Client: The target is an ASCH domain-containing protein from Lactobacillaceae: MNPAVYFEQAKQVLNLPADAKLTSAYKFGDQAEQTNQLGALVVAGTKTATASAADLYEADEPLPQVGEYDVVLDANDEPLCVTKTDSVTIKPFSEVDATHAYREGEGDRSLAYWRQVHQDFFEAEYQEMGRKFDLEQAPIVLEQFHVIYPVKSEVSDFSD

The starting nanobody, numbered sequentially along its chain, is: QVQLQESGGGLVQAGGSLRLSCAASGRTYSIYAMGWFRQAPGKEREFVAAIKLAYDYPKYVDSVKGRFTISRDNSKNTVYLEMNSLKPEDTAVYYCGAATSKDPPSALPSGYDYWGQGTQVTVSS

Folding the sequences together gives this model.
Amino acid sequence: MNPAVYFEQAKQVLNLPADAKLTSAYKFGDQAEQTNQLGALVVAGTKTATASAADLYEADEPLPQVGEYDVVLDANDEPLCVTKTDSVTIKPFSEVDATHAYREGEGDRSLAYWRQVHQDFFEAEYQEMGRKFDLEQAPIVLEQFHVIYPVKSEVSDFSD
Amino acid sequence: QVQLQESGGGLVQAGGSLRLSCAASGRTYSIYAMGWFRQAPGKEREFVAAIKLAYDYPKYVDSVKGRFTISRDNSKNTVYLEMNSLKPEDTAVYYCGAATSKDPPSALPSGYDYWGQGTQVTVSS
Repeated sequence: MNPAVYFEQAKQVLNLPADAKLTSAYKFGDQAEQTNQLGALVVAGTKTATASAADLYEADEPLPQVGEYDVVLDANDEPLCVTKTDSVTIKPFSEVDATHAYREGEGDRSLAYWRQVHQDFFEAEYQEMGRKFDLEQAPIVLEQFHVIYPVKSEVSDFSD
Repeated sequence: QVQLQESGGGLVQAGGSLRLSCAASGRTYSIYAMGWFRQAPGKEREFVAAIKLAYDYPKYVDSVKGRFTISRDNSKNTVYLEMNSLKPEDTAVYYCGAATSKDPPSALPSGYDYWGQGTQVTVSS
């Protein structure tokens, strides 16, 4: 389904404001299996965060903003859910904590796993941009979000 | 699926200009970012410029800032790379890429799911 059509369905079901707009449609991960695993974690409410390098935004480029709506896609580019951005903060890489790592929902959800994966990721991105990643001080944009569509029943909430 | 087709490469003297085009077709509504990469003989494909479609904001490698401009025409699903003040070290095959994933970052080749065939840019001294 076209993500814009999917968002319009969500807008109707949720009675969102008339000026609510879809900001983007995207998938997580870089392989089909990982994309589907991470997408399922978003749908389940297990993955509720993501991170990006603030240094790599252009000076006039908007950061993610609270209240933005997005569509998360599966590996076949089909919509899984609509998310709403809940918070956007910036912290030095060394100060990103275990709560954020747990909210990203990746791997074993440990801070150690998150730091290794994201150190490798940011070092490569900075190097390709002709810049050096500062493991201590590099400012990291931390986004938190939640699923708003499809609507989940309170009875179907499993806390196991 | 997405298909990408580059055009606009060629031979130009140092200090000259070229405009590359990349036309996207197929399932273009799922594209998160489009970018330009280049590969010189015996080297890895390296990032040049990208644009996130949601905000229409460009990103550049430092070595091309002020000389290259990435832009797009939404009505044609086409992305452009305007290359000015060209140098011999800009000589490479230029590839267009399309990313449907937020992870990995748009500056890495591994972040791109679809690629064009490439267009040769040769800058003579």

What does the site look like?

Consultant: It is largely acidic, with hydrophobic patches. The binder's CDR1 lies near target Asp77, CDR2 meets the target loop around Glu61, and CDR3 runs from target Lys27 to the helix bearing Phe121, Glu125, Glu128 and Met129. All structures and outcomes here are computed, with no experimental confirmation.

Client: What does the first trial, Tyr57→Leu + Lys102→Trp, do?

Consultant: It is predicted to weaken binding greatly. In the parent, meaning the best design so far, binder Tyr57 lies along target Asp60, Glu61 and Pro62, while Lys102 forms a salt bridge with target Glu143. The variant cannot be placed reliably, and this trial cannot separate the two substitutions.

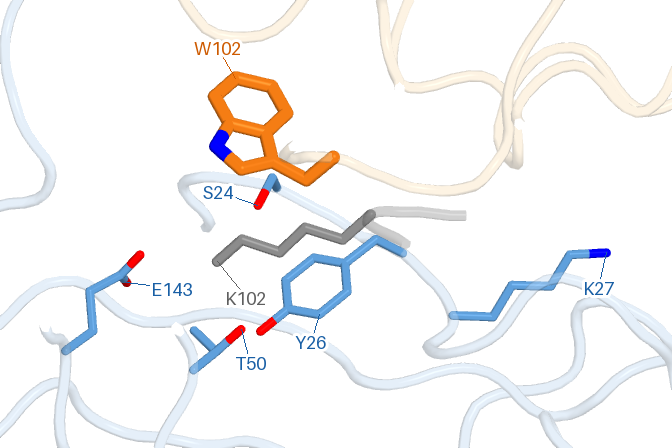
Lys102→Trp overlaid on the parent's pose near target Tyr26 and Glu143, with the old side chain gray, the new orange and target residues blue. The close-ups each come from a single predicted structure, whose polar contacts are dashed; the text counts only contacts that most of the models share.

Client: And Asp103→Leu + Ala107→Gly?

Consultant: Predicted affinity falls. Asp103 rests against target Phe28 and Gly29, whereas leucine only grazes target Phe121 and Glu125. Glycine loses Ala107's contact with target Met129. The binder also shifts, separating its Phe47 from target Glu128. Either substitution could be responsible.

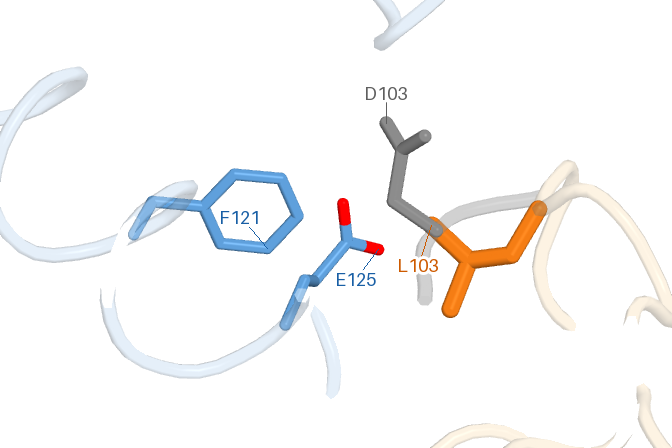
Asp103→Leu near target Phe121 and Glu125, with the parent overlaid on the new pose.

Client: What about Leu108→Asn?

Consultant: The modelled interaction gets weaker. Leucine sits against target Ala124, Glu125 and Glu128, but asparagine only brushes Ala124 and Glu128. Although binder Pro109 gains contact with target Glu128, this helix surface seems to prefer a nonpolar partner at 108.

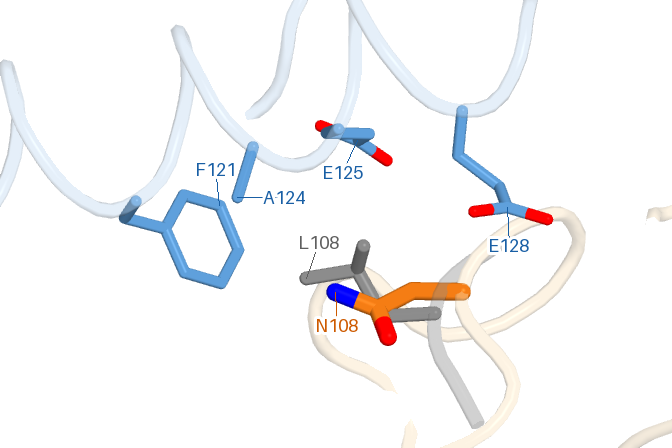
Leu108→Asn beside target Ala124, Glu125 and Glu128.

Client: How does Tyr57→Asp fare?

Consultant: It brings a large predicted loss. The tyrosine covers the target's Asp60 to Pro62 stretch and hydrogen-bonds to the Asp60 backbone. No dependable pose emerges with aspartate, which plausibly suffers from both losing the ring and bringing negative charge to an acidic loop.

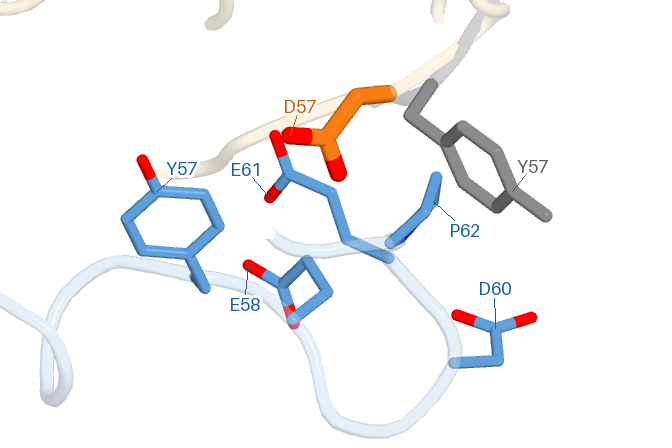
Binder Tyr57→Asp overlaid on the parent's pose near target Asp60, Glu61 and Pro62.

Client: What happens with Pro105→Leu?

Consultant: Predicted affinity is essentially unchanged, so the parent stays. Proline touches target Phe121 and Glu125; leucine touches target Leu56, Glu125 and Met129. The binder moves and loses hydrogen bonds from its Phe47 and Tyr57, so gains and losses may cancel.

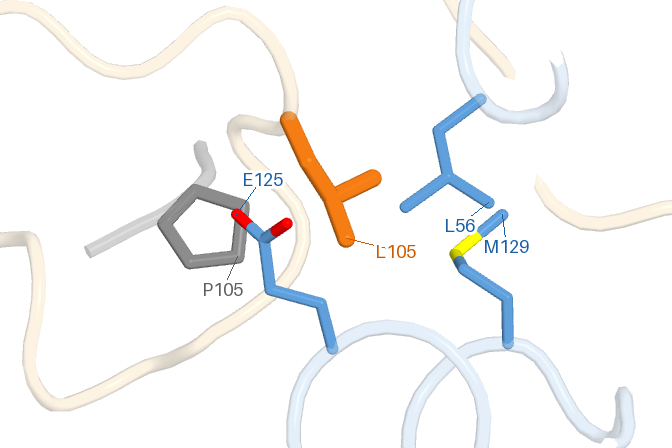
Pro105→Leu near target Leu56, Glu125 and Met129, with the parent overlaid on the new pose.

Client: And Ser30→Arg, in CDR1?

Consultant: Predicted affinity decreases sharply. The small serine nestles against target Asp77. Arginine might seem a natural partner for that acid, but the variant's placement is uncertain. Its bulk may be the problem, though no contacts establish that.

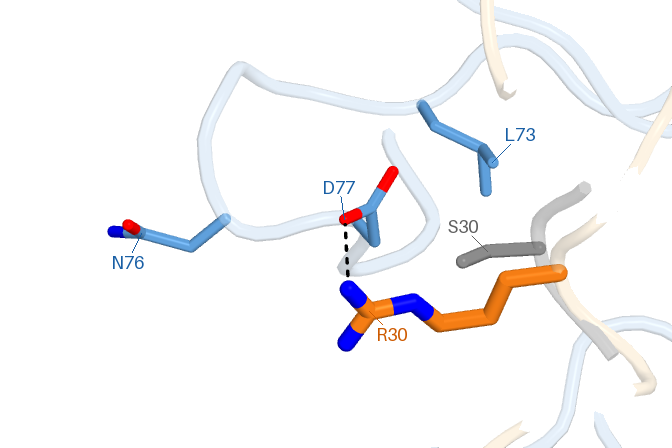
Ser30→Arg near target Leu73, Asn76 and Asp77.

Client: What does Tyr55→Arg + Lys102→Gln give?

Consultant: A predicted loss. Arginine turns Tyr55's hydrogen bond with target Glu68 into a salt bridge but gives up contact with target Thr23 and Pro62. Glutamine keeps Lys102's contacts with target Tyr26 and Lys27 but lacks its salt bridge to Glu143. Both changes could contribute.

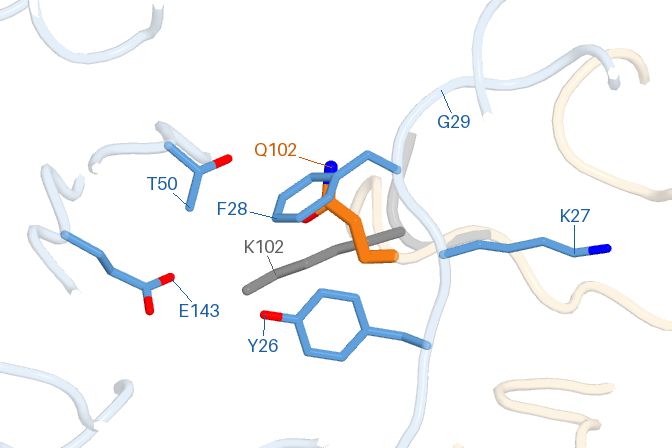
Lys102→Gln near target Tyr26, Lys27 and Glu143.

Client: How about Pro104→Leu + Leu108→Val?

Consultant: This pair is predicted to strengthen binding, and the variant becomes the parent. Leu104 touches target Asp30, as proline does. Val108 keeps target Glu128 and trades Ala124 and Glu125 for Met129. Binder Phe47 leaves that helix, while Ser110 gains a hydrogen bond to target Glu128, and binder Tyr57 and Lys59 reach target Glu58. The benefit may come from this wider resettling, and neither substitution can be credited alone.

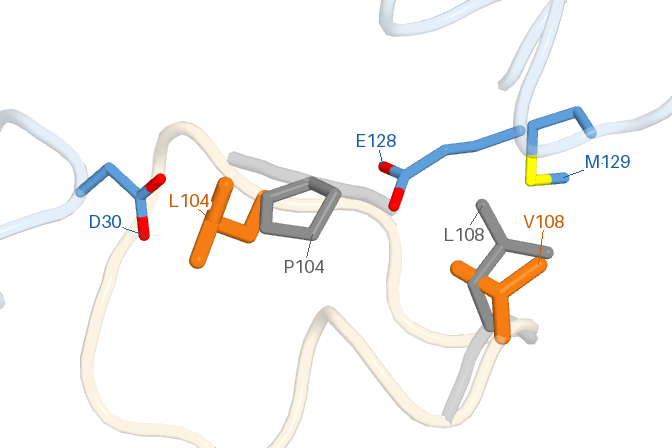
Pro104→Leu + Leu108→Val near target Asp30, Glu128 and Met129, with the earlier binder overlaid on the new pose.

Client: On that parent, what does Pro105→Ser do?

Consultant: Predicted affinity rises, and the substitution is carried forward. Proline here only leans on target Glu125. Serine touches target Leu56 and makes a backbone hydrogen bond to Glu125, plausibly through the amide hydrogen that proline lacks. Neighbouring Leu104 also moves from target Asp30 to Phe121, a better chemical match.

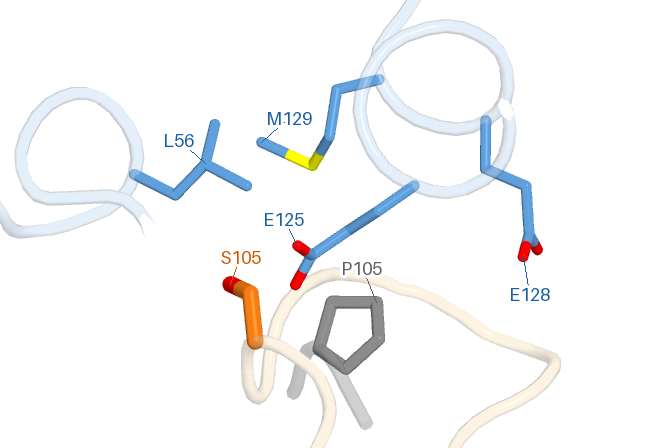
Pro105→Ser among target Leu56, Glu125, Glu128 and Met129.

Client: And Ser110→Gly?

Consultant: That is predicted to weaken binding. Serine hydrogen-bonds to target Glu128 through both backbone and side chain, while glycine makes no lasting contact. Removing the hydroxyl may also loosen the backbone enough to lose the other bond.

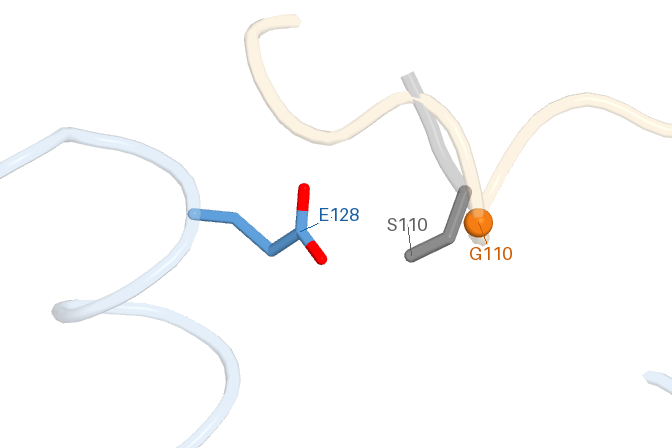
Ser110→Gly beside target Glu128.

Client: What comes of Ser30→Lys + Tyr57→Arg?

Consultant: The modelled interaction gets much weaker. In the parent, Ser30 touches target Asp77, and binder Tyr57 spans target Glu58, Asp60, Glu61 and Pro62. Despite adding positive charge near acids, the variant has no trustworthy pose, so contacts cannot show which substitution matters more.

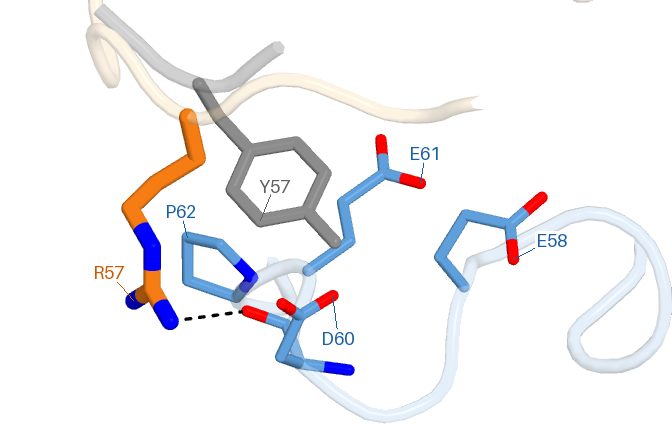
Binder Tyr57→Arg near target Glu58, Asp60, Glu61 and Pro62.

Client: What about Ser30→Glu?

Consultant: Predicted affinity falls steeply. Glutamate still touches target Asp77, as serine does, but puts two negative charges close together. Repulsion probably contributes. Since arginine also fares badly here, limited room may be the common factor.

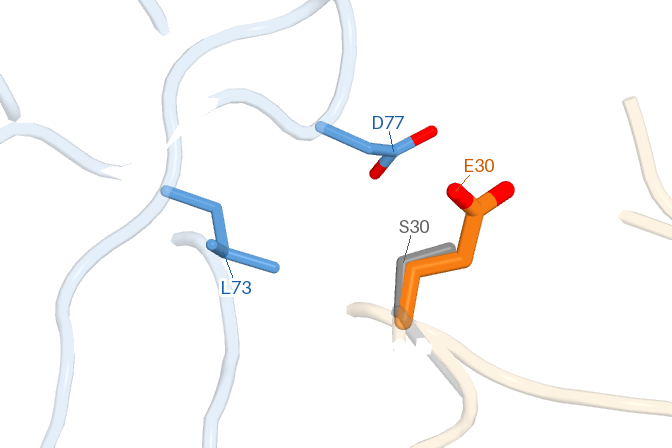
Ser30→Glu beside target Leu73 and Asp77.

Client: And Lys102→Gln on its own?

Consultant: Predicted affinity decreases. Contact with target Tyr26 and the backbone hydrogen bond with target Lys27 both survive, but the salt bridge to target Glu143 goes. That suggests the lysine's charge is useful in itself.

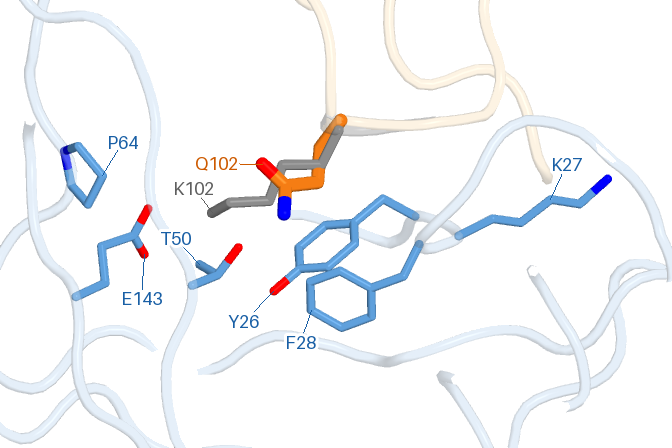
Lys102→Gln among target Tyr26, Lys27, Phe28 and Glu143.

Client: How does Tyr32→Lys + Ser101→Pro turn out?

Consultant: The predicted loss is large. Tyr32 lies against target Ser24 and Tyr26, and Ser101 hydrogen-bonds to the target backbone at Lys27 and Gly29. The variant finds no reliable placement. Losing the ring, losing the hydroxyl or constraining the loop with proline could each be the cause.

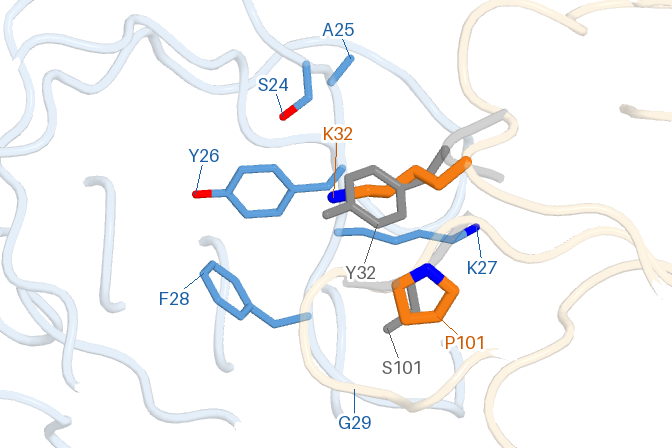
Tyr32→Lys + Ser101→Pro along target Ser24 to Gly29.

Client: What does Ser105→Arg do?

Consultant: It is predicted to weaken binding severely. Arginine gains a salt bridge with target Asp30 and touches Phe121, but abandons serine's contacts with target Leu56 and Glu125. Binder Tyr57, Lys59 and Lys65 also lose interactions with target Leu56 or Glu58. The new bridge apparently cannot repay that disruption.

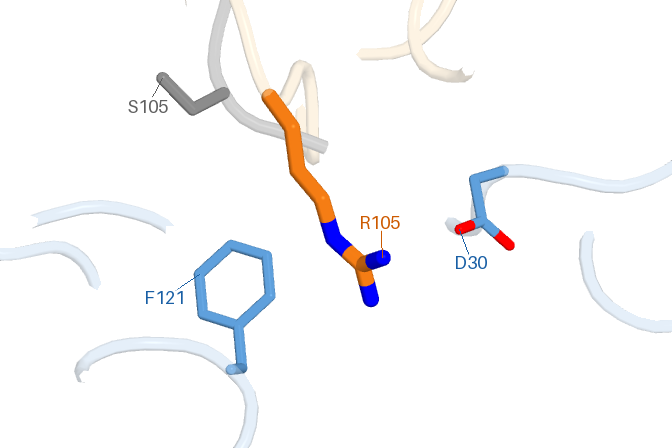
Ser105→Arg near target Asp30 and Phe121, with the parent overlaid on the new pose.

Client: Which design comes out best overall?

Consultant: The one carrying Pro104→Leu + Pro105→Ser + Leu108→Val. Its predicted affinity is far above the starting design's, and its interface is modelled with confidence. Its sequence is: QVQLQESGGGLVQAGGSLRLSCAASGRTYSIYAMGWFRQAPGKEREFVAAIKLAYDYPKYVDSVKGRFTISRDNSKNTVYLEMNSLKPEDTAVYYCGAATSKDLSSAVPSGYDYWGQGTQVTVSS

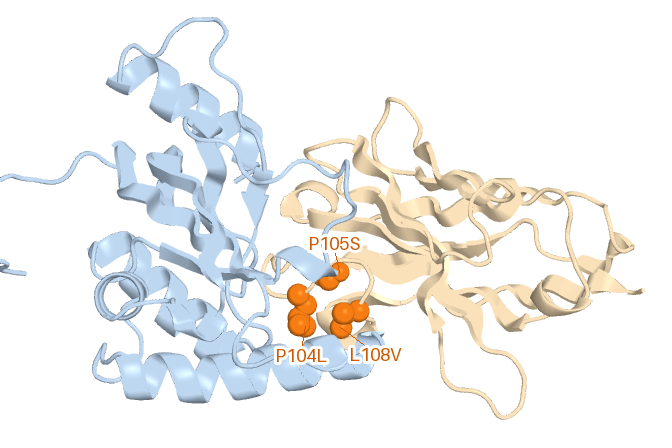
The whole final complex, with the target pale blue, the binder pale orange, and binder Leu104, Ser105 and Val108 as orange spheres.

Client: So what does this target want from a binder?

Consultant: The predictions favor a CDR3 that holds two surfaces. Binder Thr100, Ser101 and Lys102 hydrogen-bond to the target backbone around Lys27, with a positive charge at 102 facing target Glu143. Against the target helix, they favor nonpolar Leu104 and Val108, supported only as a pair, a small residue with a free backbone amide at 105, and a hydroxyl at 110 for target Glu128. Elsewhere, they favor keeping binder Ser30 small and Tyr57 aromatic, and, less certainly, retaining Tyr32 and Tyr55.

They argue against acids at binder positions 30 and 57, asparagine at 108 and glycine at 110. They also discourage adding long positive side chains simply because the site is acidic: arginine at either 30 or 105 gives a large predicted loss, at 105 even with a new salt bridge.